Researcher: The target is a putative DNA-binding protein with a helix-turn-helix domain, from a viral metagenome: MSENTRRNDLDIAANIVRLAKDGMRKTHIQFGANLSWSLTVRYLKKMVSGGLLVIESDKQYYATKEGKRWLGYYDRMMAVTPEELVS

The starting binder is an antibody Fv: VH: EVQLVESGAEVKKPGSSVKVSCMASGGSISDYIISWVRQAPGQGLEWMGGILQSYGVINYAQKFQGRVTITADASTSTVYMELSSLRSEDTAVYYCARLDGYDGADDDDDDGDVWGQGTTVTVSS VL: QSALTQPASLSGSPGQSITISCSGSSSGFDDDNEFSWYQQHPGKAPKLIIYDDSKRPSGVSDRLSGSKSGTTASLTISGLQAEDEADYYCSSIVESNIAVFGGGTKLTVL

The two are predicted to dock like this:
């Protein structure tokens, strides 16, 4: 098994919330988050179900108020995380 | 209707660089992924990379990482691809293309795929 | 070793139907992948003829149809005509690439 660039679920979700702050189409999220199509579909379903994103009638995904708040916590945690632990 | 027009053919020596331009007319391209796809003589199509200008995102295929640079100039509606350290196997036709035109856009008829006419780059001594 | 495998060449007679296959590798593809097909005549840019597995862009003949089963896409051309003689490429999204292309199929109309 070849080793992929390591990102955990939180890193990917944070990137998606950041991309979707002002709305973003699914293909653009895939492109911006550097994901396969299958992974993109899976993350978007989970993040909508978990309340971090909402899909609107324009077919764009938007970060919810909860999603933006969650991203803020993620960014503050990462800012104080030692480089050795981030992989 | 969006049209993509590329710069003219280039003849380059090994070790040099080439920069191909792709100018859009008839519509905006900043909210679409503009891709570069090449085709060596007698070979198939190969995606090199793309830019989504409105979000500042640029991705490159792993094969070209480190040799290709894609940039854009919003004021001229132009995207550029620069390939460095040219070798004879880089001899190809280089296309710019909008490949995400059918991805849920509001105007289906105006948002289809668009290809430039192709730029022939020949790398020889 | 393309991630998408197509036959290198096929031939058919005018009026016949032919089908070009495109198989995705198990390591890079699953049932969620969507396939596109491109037609390319000599000296010209590729032209999109099928997207989302089976949809045709405006202006593409209904003689061309696409389908998918699992990770294998198929392009069927019915009522073969001389202008159908071209190279055909399938395409899909793999990893971070917005497109990966099959090796292409040269279709000859005899």
């Amino acid at each position: 098994m070849s080793e992929n660039t390591r990102r955990n679920d939180l890193d990917i979700a944070a990137n998606i919330v950041r991309l979707a702050k002002d709305g973003m189409r699914k293909t653009h999220i895939q492109f911006g988050a550097n994901l396969s199509w299958s992974l993109t579909v899976r993350y978007l379903k989970k993040m909508v179900s978990g309340g971090l994103l909402v899909i609107e009638s324009d077919k764009q995904y938007y970060a919810t108020k909860e999603g933006k708040r969650w991203l803020g916590y993620y960014d503050r945690m990462m800012a104080v995380t030692p480089e050795e632990l981030v992989s | 209707e969006v049209q993509l027009v590329e710069s003219g053919a280039e003849v380059k020596k090994p070790g040099s660089s080439v920069k191909v331009s792709c100018m859009a007319s008839g519509g905006s391209i900043s909210d679409y992924i503009i891709s570069w796809v090449r085709q060596a003589p007698g070979q198939g199509l190969e995606w090199m990379g793309g830019i989504l200008q409105s979000y500042g995102v640029i991705n490159y295929a792993q094969k070209f990482q480190g040799r290709v640079t894609i940039t854009a100039d919003a004021s001229t509606s132009t995207v550029y691809m620069e390939l460095s350290s040219l070798r004879s196997e880089d001899t190809a036709v280089y296309y710019c293309a909008r490949l995400d035109g059918y991805d849920g856009a509001d105007d289906d008829d105006d948002d289809g795929d668009v290809w430039g006419q192709g730029t022939t780059v020949t790398v020889s001594s | 070793q393309s991630a998408l495998t197509q036959p290198a060449s096929l031939s058919g007679s005018p009026g016949q139907s032919i089908t070009i296959s495109c198989s995705g590798s198990s390591s890079g593809f699953d049932d969620d992948n969507e396939f596109s097909w491109y037609q390319q005549h000599p000296g010209k840019a590729p032209k999109l003829i099928i997207y989302d597995d089976s949809k045709r862009p405006s202006g593409v003949s209904d003689r061309l149809s696409g389908s998918k089963s699992g990770t294998t896409a198929s392009l069927t051309i019915s009522g073969l005509q001389a202008e159908d003689e071209a190279d055909y490429y399938c395409s899909s999204i793999v990893e971070s690439n917005i497109a990966v292309f099959g090796g292409g199929t040269k279709l000859t109309v005899l």

How does it sit?

Modeller: These structures and binding effects are all computed estimates, not measurements. Numbering is sequential along each chain; binder residues carry VH or VL, and unprefixed residues are the target's.

The heavy chain surrounds the target's helical F31 with VH I33, VH W47, VH L52, VH V57 and VH N59. In CDR-H3, VH D100 hydrogen-bonds to H28 and VH D103 to T27. The light chain meets Q30, N34, W37 and S38.

Researcher: I'm thinking about VH D103H + VL D32N. Worth it?

Modeller: Not for binding; little change is expected, so the start remains the running best. The histidine still rests against T27 but loses the aspartate's hydrogen bonds. In CDR-L1, the asparagine turns a marginal contact into a backbone hydrogen bond to W37 and packing against V41. Loss and gain may cancel.

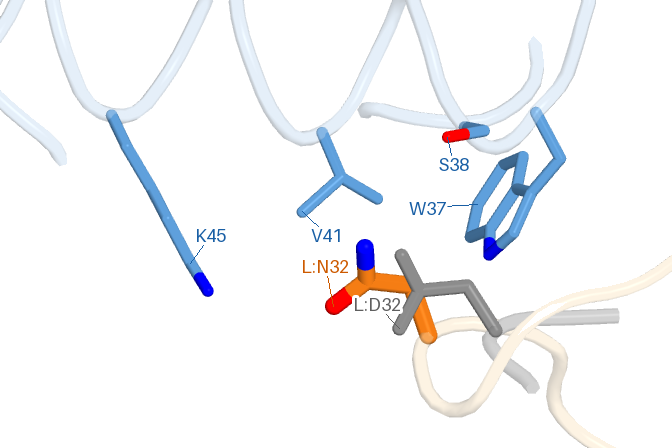
VL D32N is shown with W37, S38, V41 and K45, the old side chain gray, the new one orange and target residues blue. Only one of the repeated predictions is pictured each time, with dashes for its possible hydrogen bonds; the text follows the consensus of the predictions, so the two can differ.

Researcher: Does VH I33G + VH G50W + VL I93Y bind less well than the running best?

Modeller: Yes, it is predicted to, and it is dropped. VH I33 lies against H28 and F31, VH G50 grazes F31, and VL I93 meets Q30 and W37. The variant cannot be placed reliably, so a cavity or crowding around F31 is only a guess.

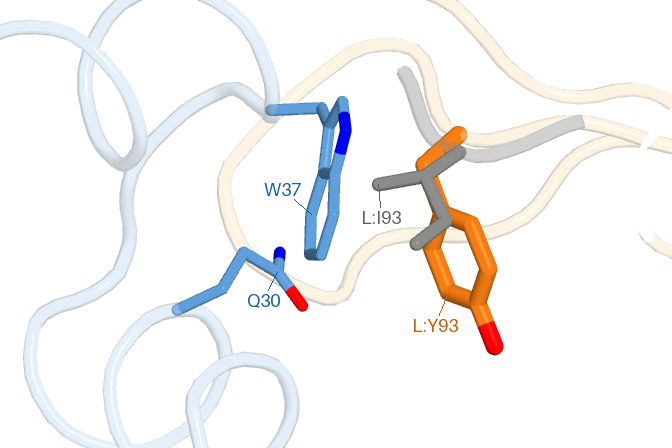
VL I93Y is overlaid on the earlier pose beside target Q30 and W37.

Researcher: Could VH Y55W + VH N59L + VL S96R boost affinity?

Modeller: No, predicted binding falls, so the start stays. VH Y55 and VH N59 hydrogen-bond to the backbones of G23 and F31 respectively, and VL S96 to N34. Leucine's side chain cannot make such a bond, but without a dependable pose no single replacement can be blamed.

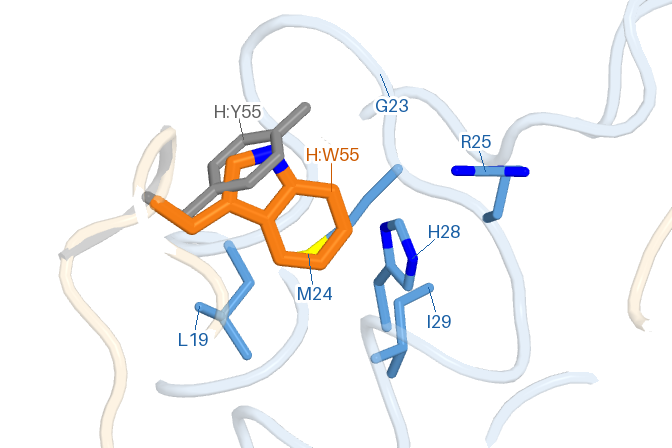
VH Y55W is overlaid on the earlier pose near target G23, M24 and R25.

Researcher: Is VH D31S + VH I33W + VH D103N likely to harm binding?

Modeller: Yes, harm is predicted, and none is kept. The original residues supply, in order, a backbone hydrogen bond to R25, packing against H28 and F31, and hydrogen bonds to T27. Tryptophan may be too bulky beside that helix, though the new arrangement is uncertain.

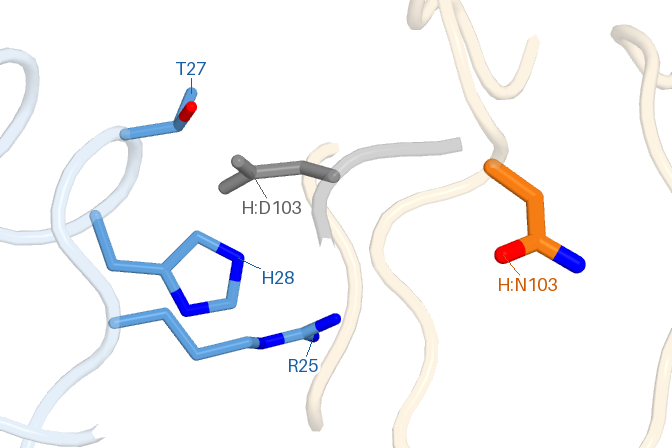
VH D103N is overlaid on the earlier pose with target R25, T27 and H28.

Researcher: True or false: VH D31Y + VH N59V + VH D103K makes a weaker binder.

Modeller: True, by prediction, so the start stands. No trustworthy pose emerges. Removing acids and adding lysine near the positive R25 could be unfavorable, and valine lacks the amide that VH N59 offers the F31 backbone.

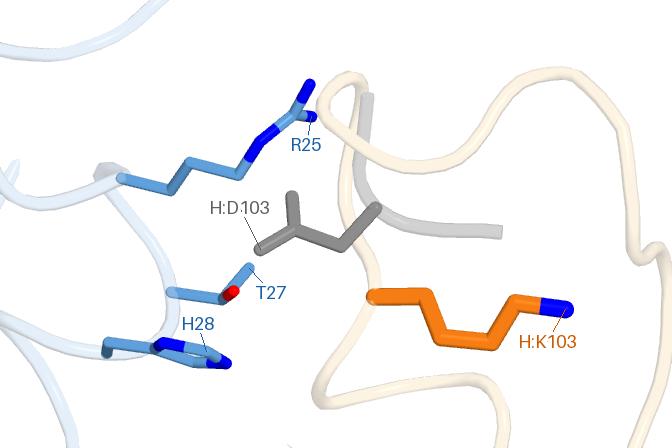
VH D103K appears with target R25, T27 and H28.

Researcher: Is VH V57F worth making?

Modeller: Probably, yes. A gain in binding is predicted, and it becomes the running best. This CDR-H2 valine contacts F31 and G32; phenylalanine keeps those and reaches L19 and M24 too. The larger ring plausibly covers a hydrophobic patch that valine is too short to span.

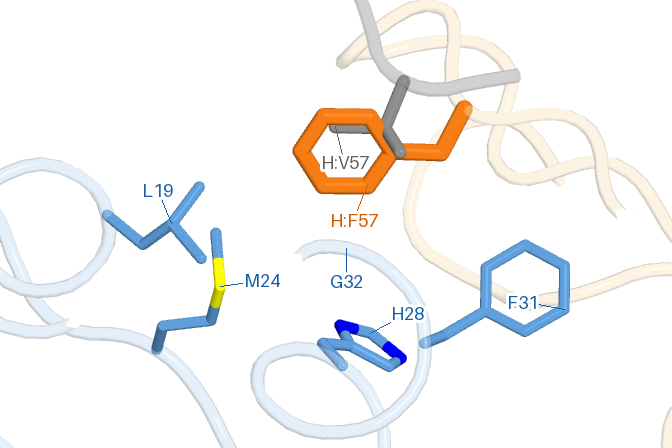
VH V57F appears among target L19, M24, H28, F31 and G32.

Researcher: Does adding VH G50D + VH D100G + VL E95L make it bind less well?

Modeller: Yes, far less well in the prediction, so they are discarded. Glycine removes the VH D100 carboxylate, which now pairs with R25 and hydrogen-bonds to H28, while VH D50 could bury a charge beside F31. VL E95 bonds to Q30 through its backbone. The variant's placement is unresolved, so these explanations are tentative.

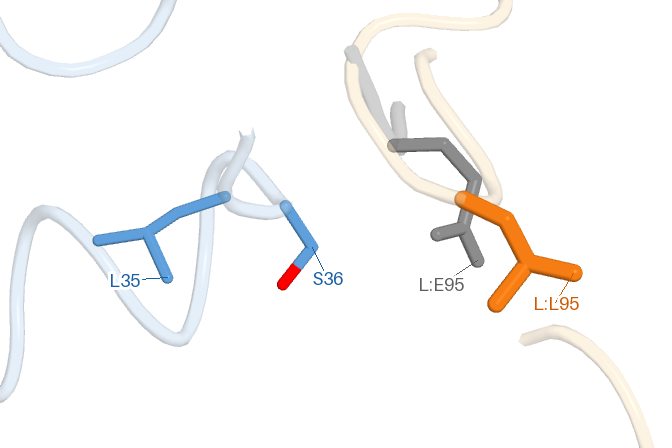
VL E95L appears beside target L35 and S36.

Researcher: Could VH Y32V + VH D100S + VL I98E strengthen binding?

Modeller: No, a reduction is expected, and the running best holds. Valine gives up the tyrosine's packing against R25 and merely brushes H28. Serine loses the aspartate's links to R25 and H28, and glutamate loses the isoleucine's contact with F31.

The binder also shifts. VH Y102 picks up T27 and F31, and VL E95 bonds to S36, but VH W47 leaves F31, while VH D31 and VH D103 lose contacts with R25. The gains apparently do not compensate.

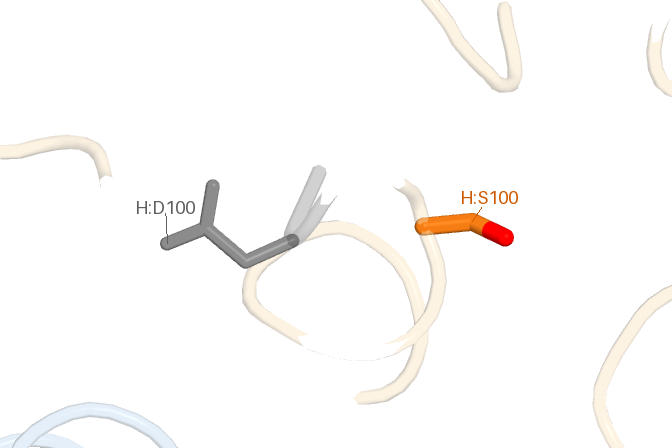
VH D100S is shown with the old binder overlaid on the new pose and no target residue near enough to draw.

Researcher: Is VH D31Q + VH D103Q likely to be harmful?

Modeller: Yes, modelled binding declines, so neither is kept. The backbone hydrogen bond at VH position 31 moves from R25 to H28. VH Q103 still touches T27 but loses the hydrogen bonds there and the packing against R25, suggesting that the short acid fits better.

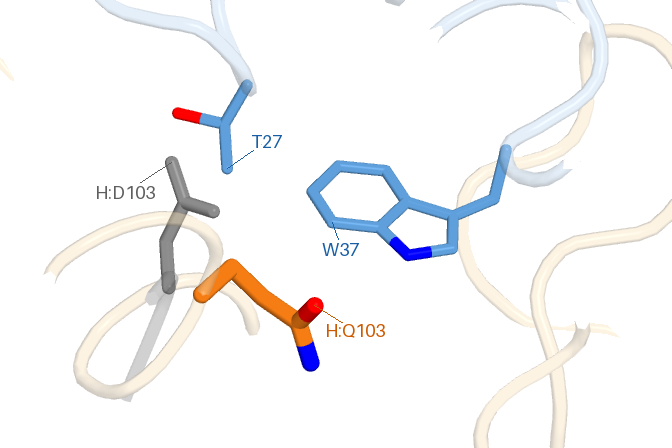
VH D103Q appears with target T27 and W37, the old binder overlaid on the new pose.

Researcher: True or false: VH N59T + VL I93Y weakens binding.

Modeller: True, the predicted loss is large, and the pair is dropped. Threonine may not reach the F31 backbone as asparagine does, and tyrosine may crowd W37 where isoleucine fits. There is no reliable pose to distinguish these ideas.

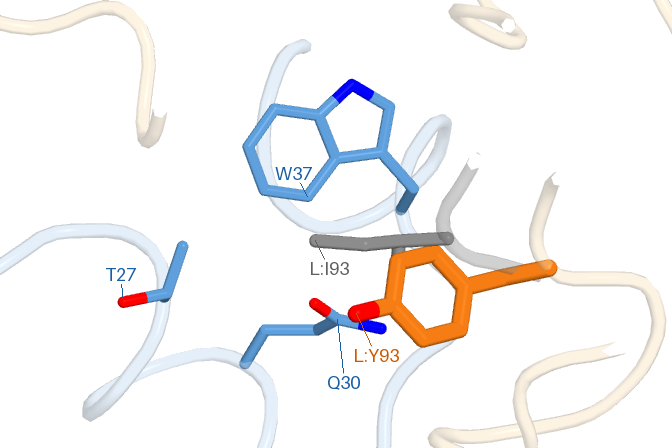
VL I93Y appears with target T27, Q30 and W37.

Researcher: What about VH Y32H + VH D103E? Worth it?

Modeller: Not for binding, which is expected to stay level, so the running best is unchanged. Both positions lose packing against R25, but glutamate keeps a hydrogen bond to T27, and VH A105 gains contact with D58. Retaining the carboxylate may make the longer side chain tolerable.

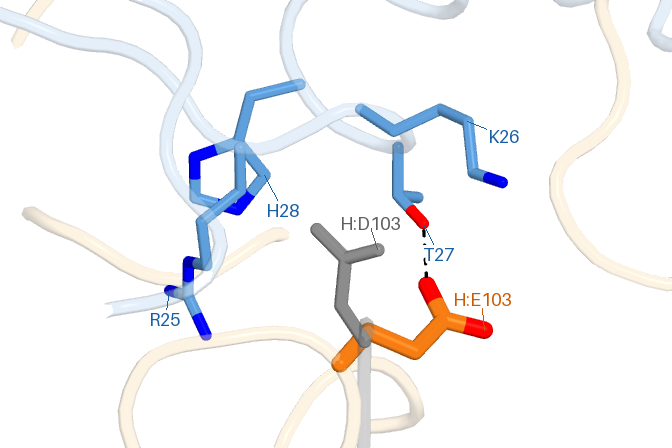
VH D103E appears with target R25, K26, T27 and H28.

Researcher: Does VL I93Q + VL V94G bind less well than the running best?

Modeller: No, it is predicted to bind better, and both CDR-L3 replacements carry forward. Glutamine lies against W37 as isoleucine does. Glycine makes a backbone hydrogen bond to Q30 where valine has no consistent contact, perhaps because the loop bends more freely. VL D30 loses its bond to S38 and VL S96 its packing against N34. The net gain belongs to the pair.

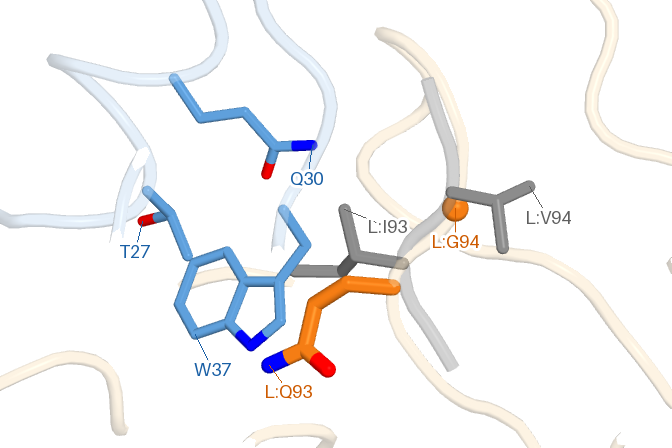
VL I93Q + VL V94G appears with target T27, Q30 and W37.

Researcher: Could VL N33Y + VL G94T raise affinity?

Modeller: No, computed binding falls sharply, and neither stays. Tyrosine settles against W37, which asparagine only skims, and threonine retains the backbone bond to Q30. These contacts don't explain the fall. A branched residue replacing glycine might strain the loop, but this round does not isolate that.

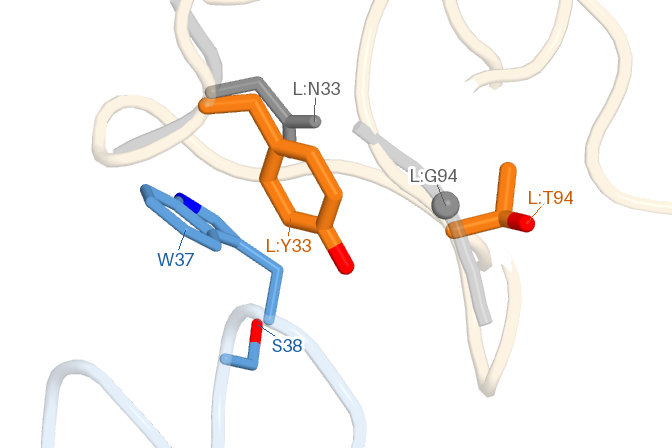
VL N33Y + VL G94T appears with target W37 and S38.

Researcher: Is VH G104D likely to hurt?

Modeller: No, it is predicted to be neutral, and it is not adopted in this round. The CDR-H3 glycine grazes D58 and K59, and aspartate only grazes K26 and K59. An acid suits lysines in principle, but it makes no firm contact here.

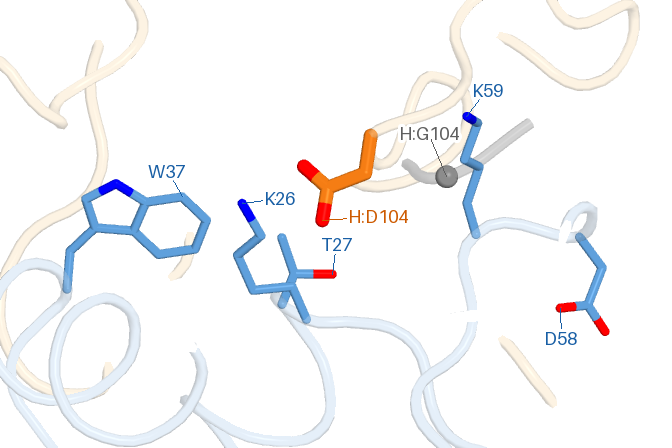
VH G104D appears near target K26, T27, D58 and K59.

Researcher: True or false: VH S54K + VH G104D + VL N97L makes a weaker binder.

Modeller: False, it is modelled as stronger and becomes the running best. VH D104 now lies against R25 and K59 and hydrogen-bonds to the K26 backbone. VL L97 turns a faint contact with Q30 into a backbone hydrogen bond, while neither residue at VH position 54 steadily touches the target. Contacts of VH F57 with M24 and VL D30 with S38 reappear. Since VH G104D alone looks neutral, the gain seems to need at least one of its companions.

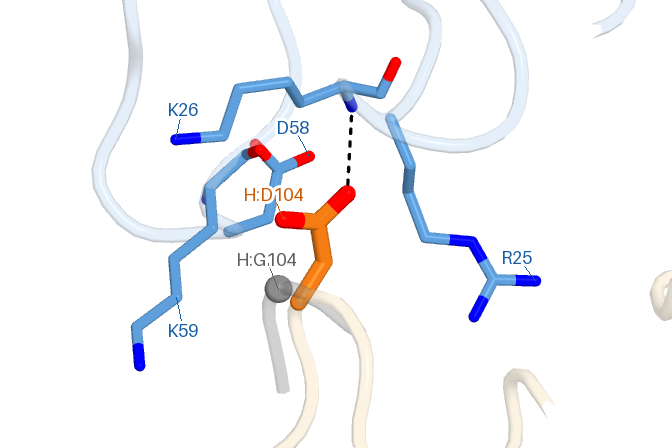
VH G104D appears with target R25, K26, D58 and K59.

Researcher: Would VH A105G be worthwhile?

Modeller: No change in binding is expected, so alanine stays. Either residue only brushes K59, suggesting that the methyl group contributes little.

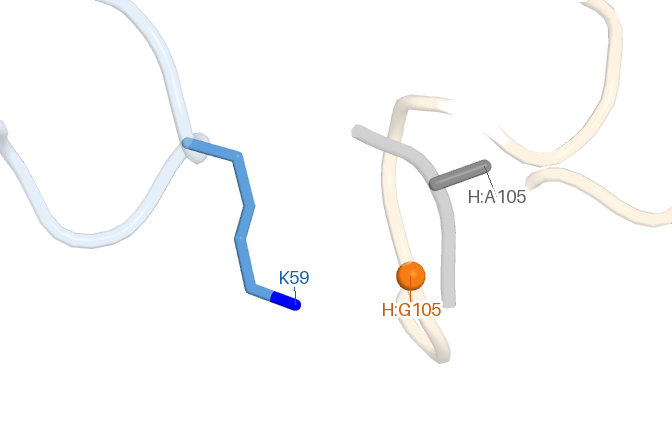
VH A105G appears beside target K59.

Researcher: Does VH I33V + VH G50A + VH D104M bind less well?

Modeller: Yes, much less well by prediction, and all are discarded. Valine shortens a side chain against H28 and F31, alanine adds bulk near F31, and methionine removes the acid beside R25, K26 and K59. Any could matter, since the variant cannot be positioned with confidence.

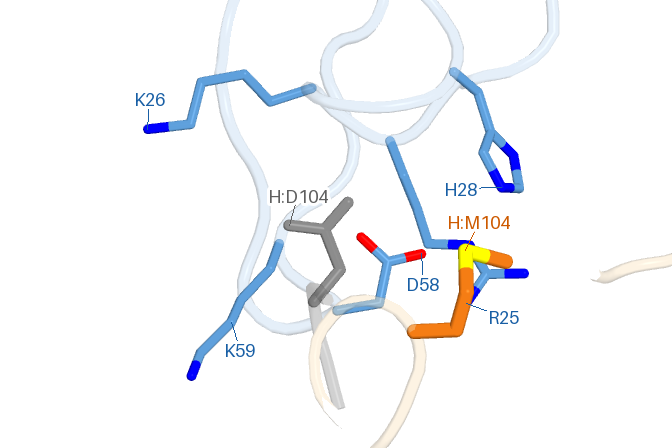
VH D104M is overlaid on the earlier pose near target R25, K26 and K59.

Researcher: Could VH D104E + VH A105Y + VL Q93I boost binding?

Modeller: No, it is expected to reduce binding, so the running best remains. Glutamate forms a salt bridge with R25 but gives up the K26 backbone bond and K59 packing. Tyrosine, like alanine, hardly reaches K59, and isoleucine keeps the W37 contact. VL L97 also loses its bond to Q30. The lost contacts may outweigh the new salt bridge.

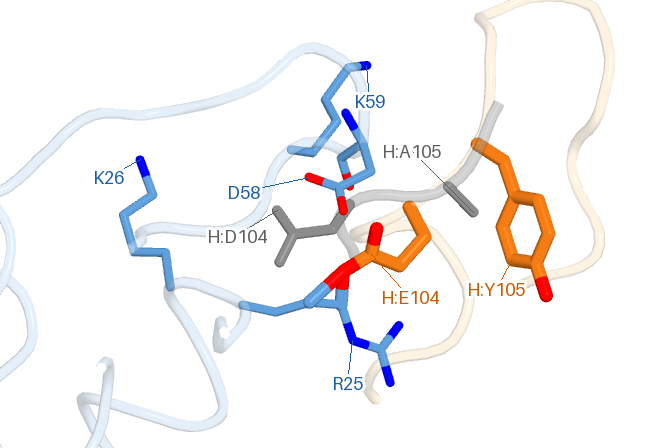
VH D104E + VH A105Y appears with target R25, K26, D58 and K59.

Researcher: Which design is best overall?

Modeller: The one carrying VH S54K + VH V57F + VH G104D + VL I93Q + VL V94G + VL N97L. It is predicted to bind far better than the start, with moderate confidence in its interface.

Its sequence is: VH: EVQLVESGAEVKKPGSSVKVSCMASGGSISDYIISWVRQAPGQGLEWMGGILQKYGFINYAQKFQGRVTITADASTSTVYMELSSLRSEDTAVYYCARLDGYDDADDDDDDGDVWGQGTTVTVSS VL: QSALTQPASLSGSPGQSITISCSGSSSGFDDDNEFSWYQQHPGKAPKLIIYDDSKRPSGVSDRLSGSKSGTTASLTISGLQAEDEADYYCSSQGESLIAVFGGGTKLTVL

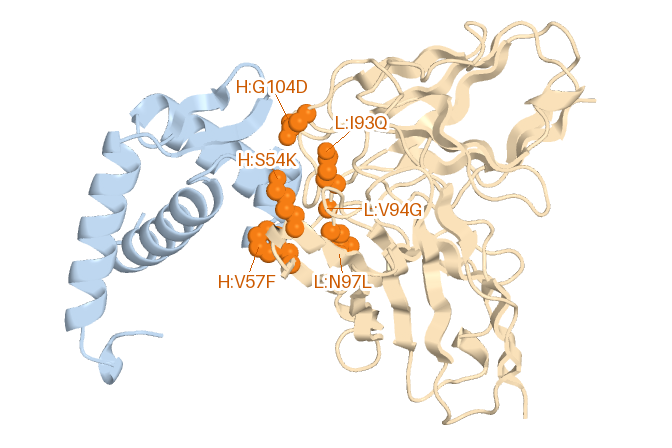
The final complex shows the target in pale blue, the binder in pale orange and side chains that differ from the start as orange spheres.

Researcher: What does this target want from a binder?

Modeller: The predictions favor a hydrophobic cradle around F31, built from VH I33, VH W47, VH L52 and VL I98, with the VH N59 amide bonding to the target backbone. Phenylalanine at VH position 57 extends that surface to L19 and M24, and is the only gain traced to a single replacement.

They also favor acids in CDR-H3: VH D100 for H28, VH D103 for T27, where glutamate seems tolerable, and VH D104 for R25, K26 and K59, in company with VH K54 and VL L97. In CDR-L3, they favor VL Q93 against W37 paired with the small VL G94, whose backbone joins that of VL L97 in bonding to Q30. In CDR-L1, VL D30 bonds to S38 and VL D32 pairs with K45.

They lean against resizing VH I33, enlarging VH G50, replacing VH N59, stripping the CDR-H3 acids or putting tyrosine at VL position 93. Those cautions all come from combined replacements, so each marks a risk whose individual cost is unknown.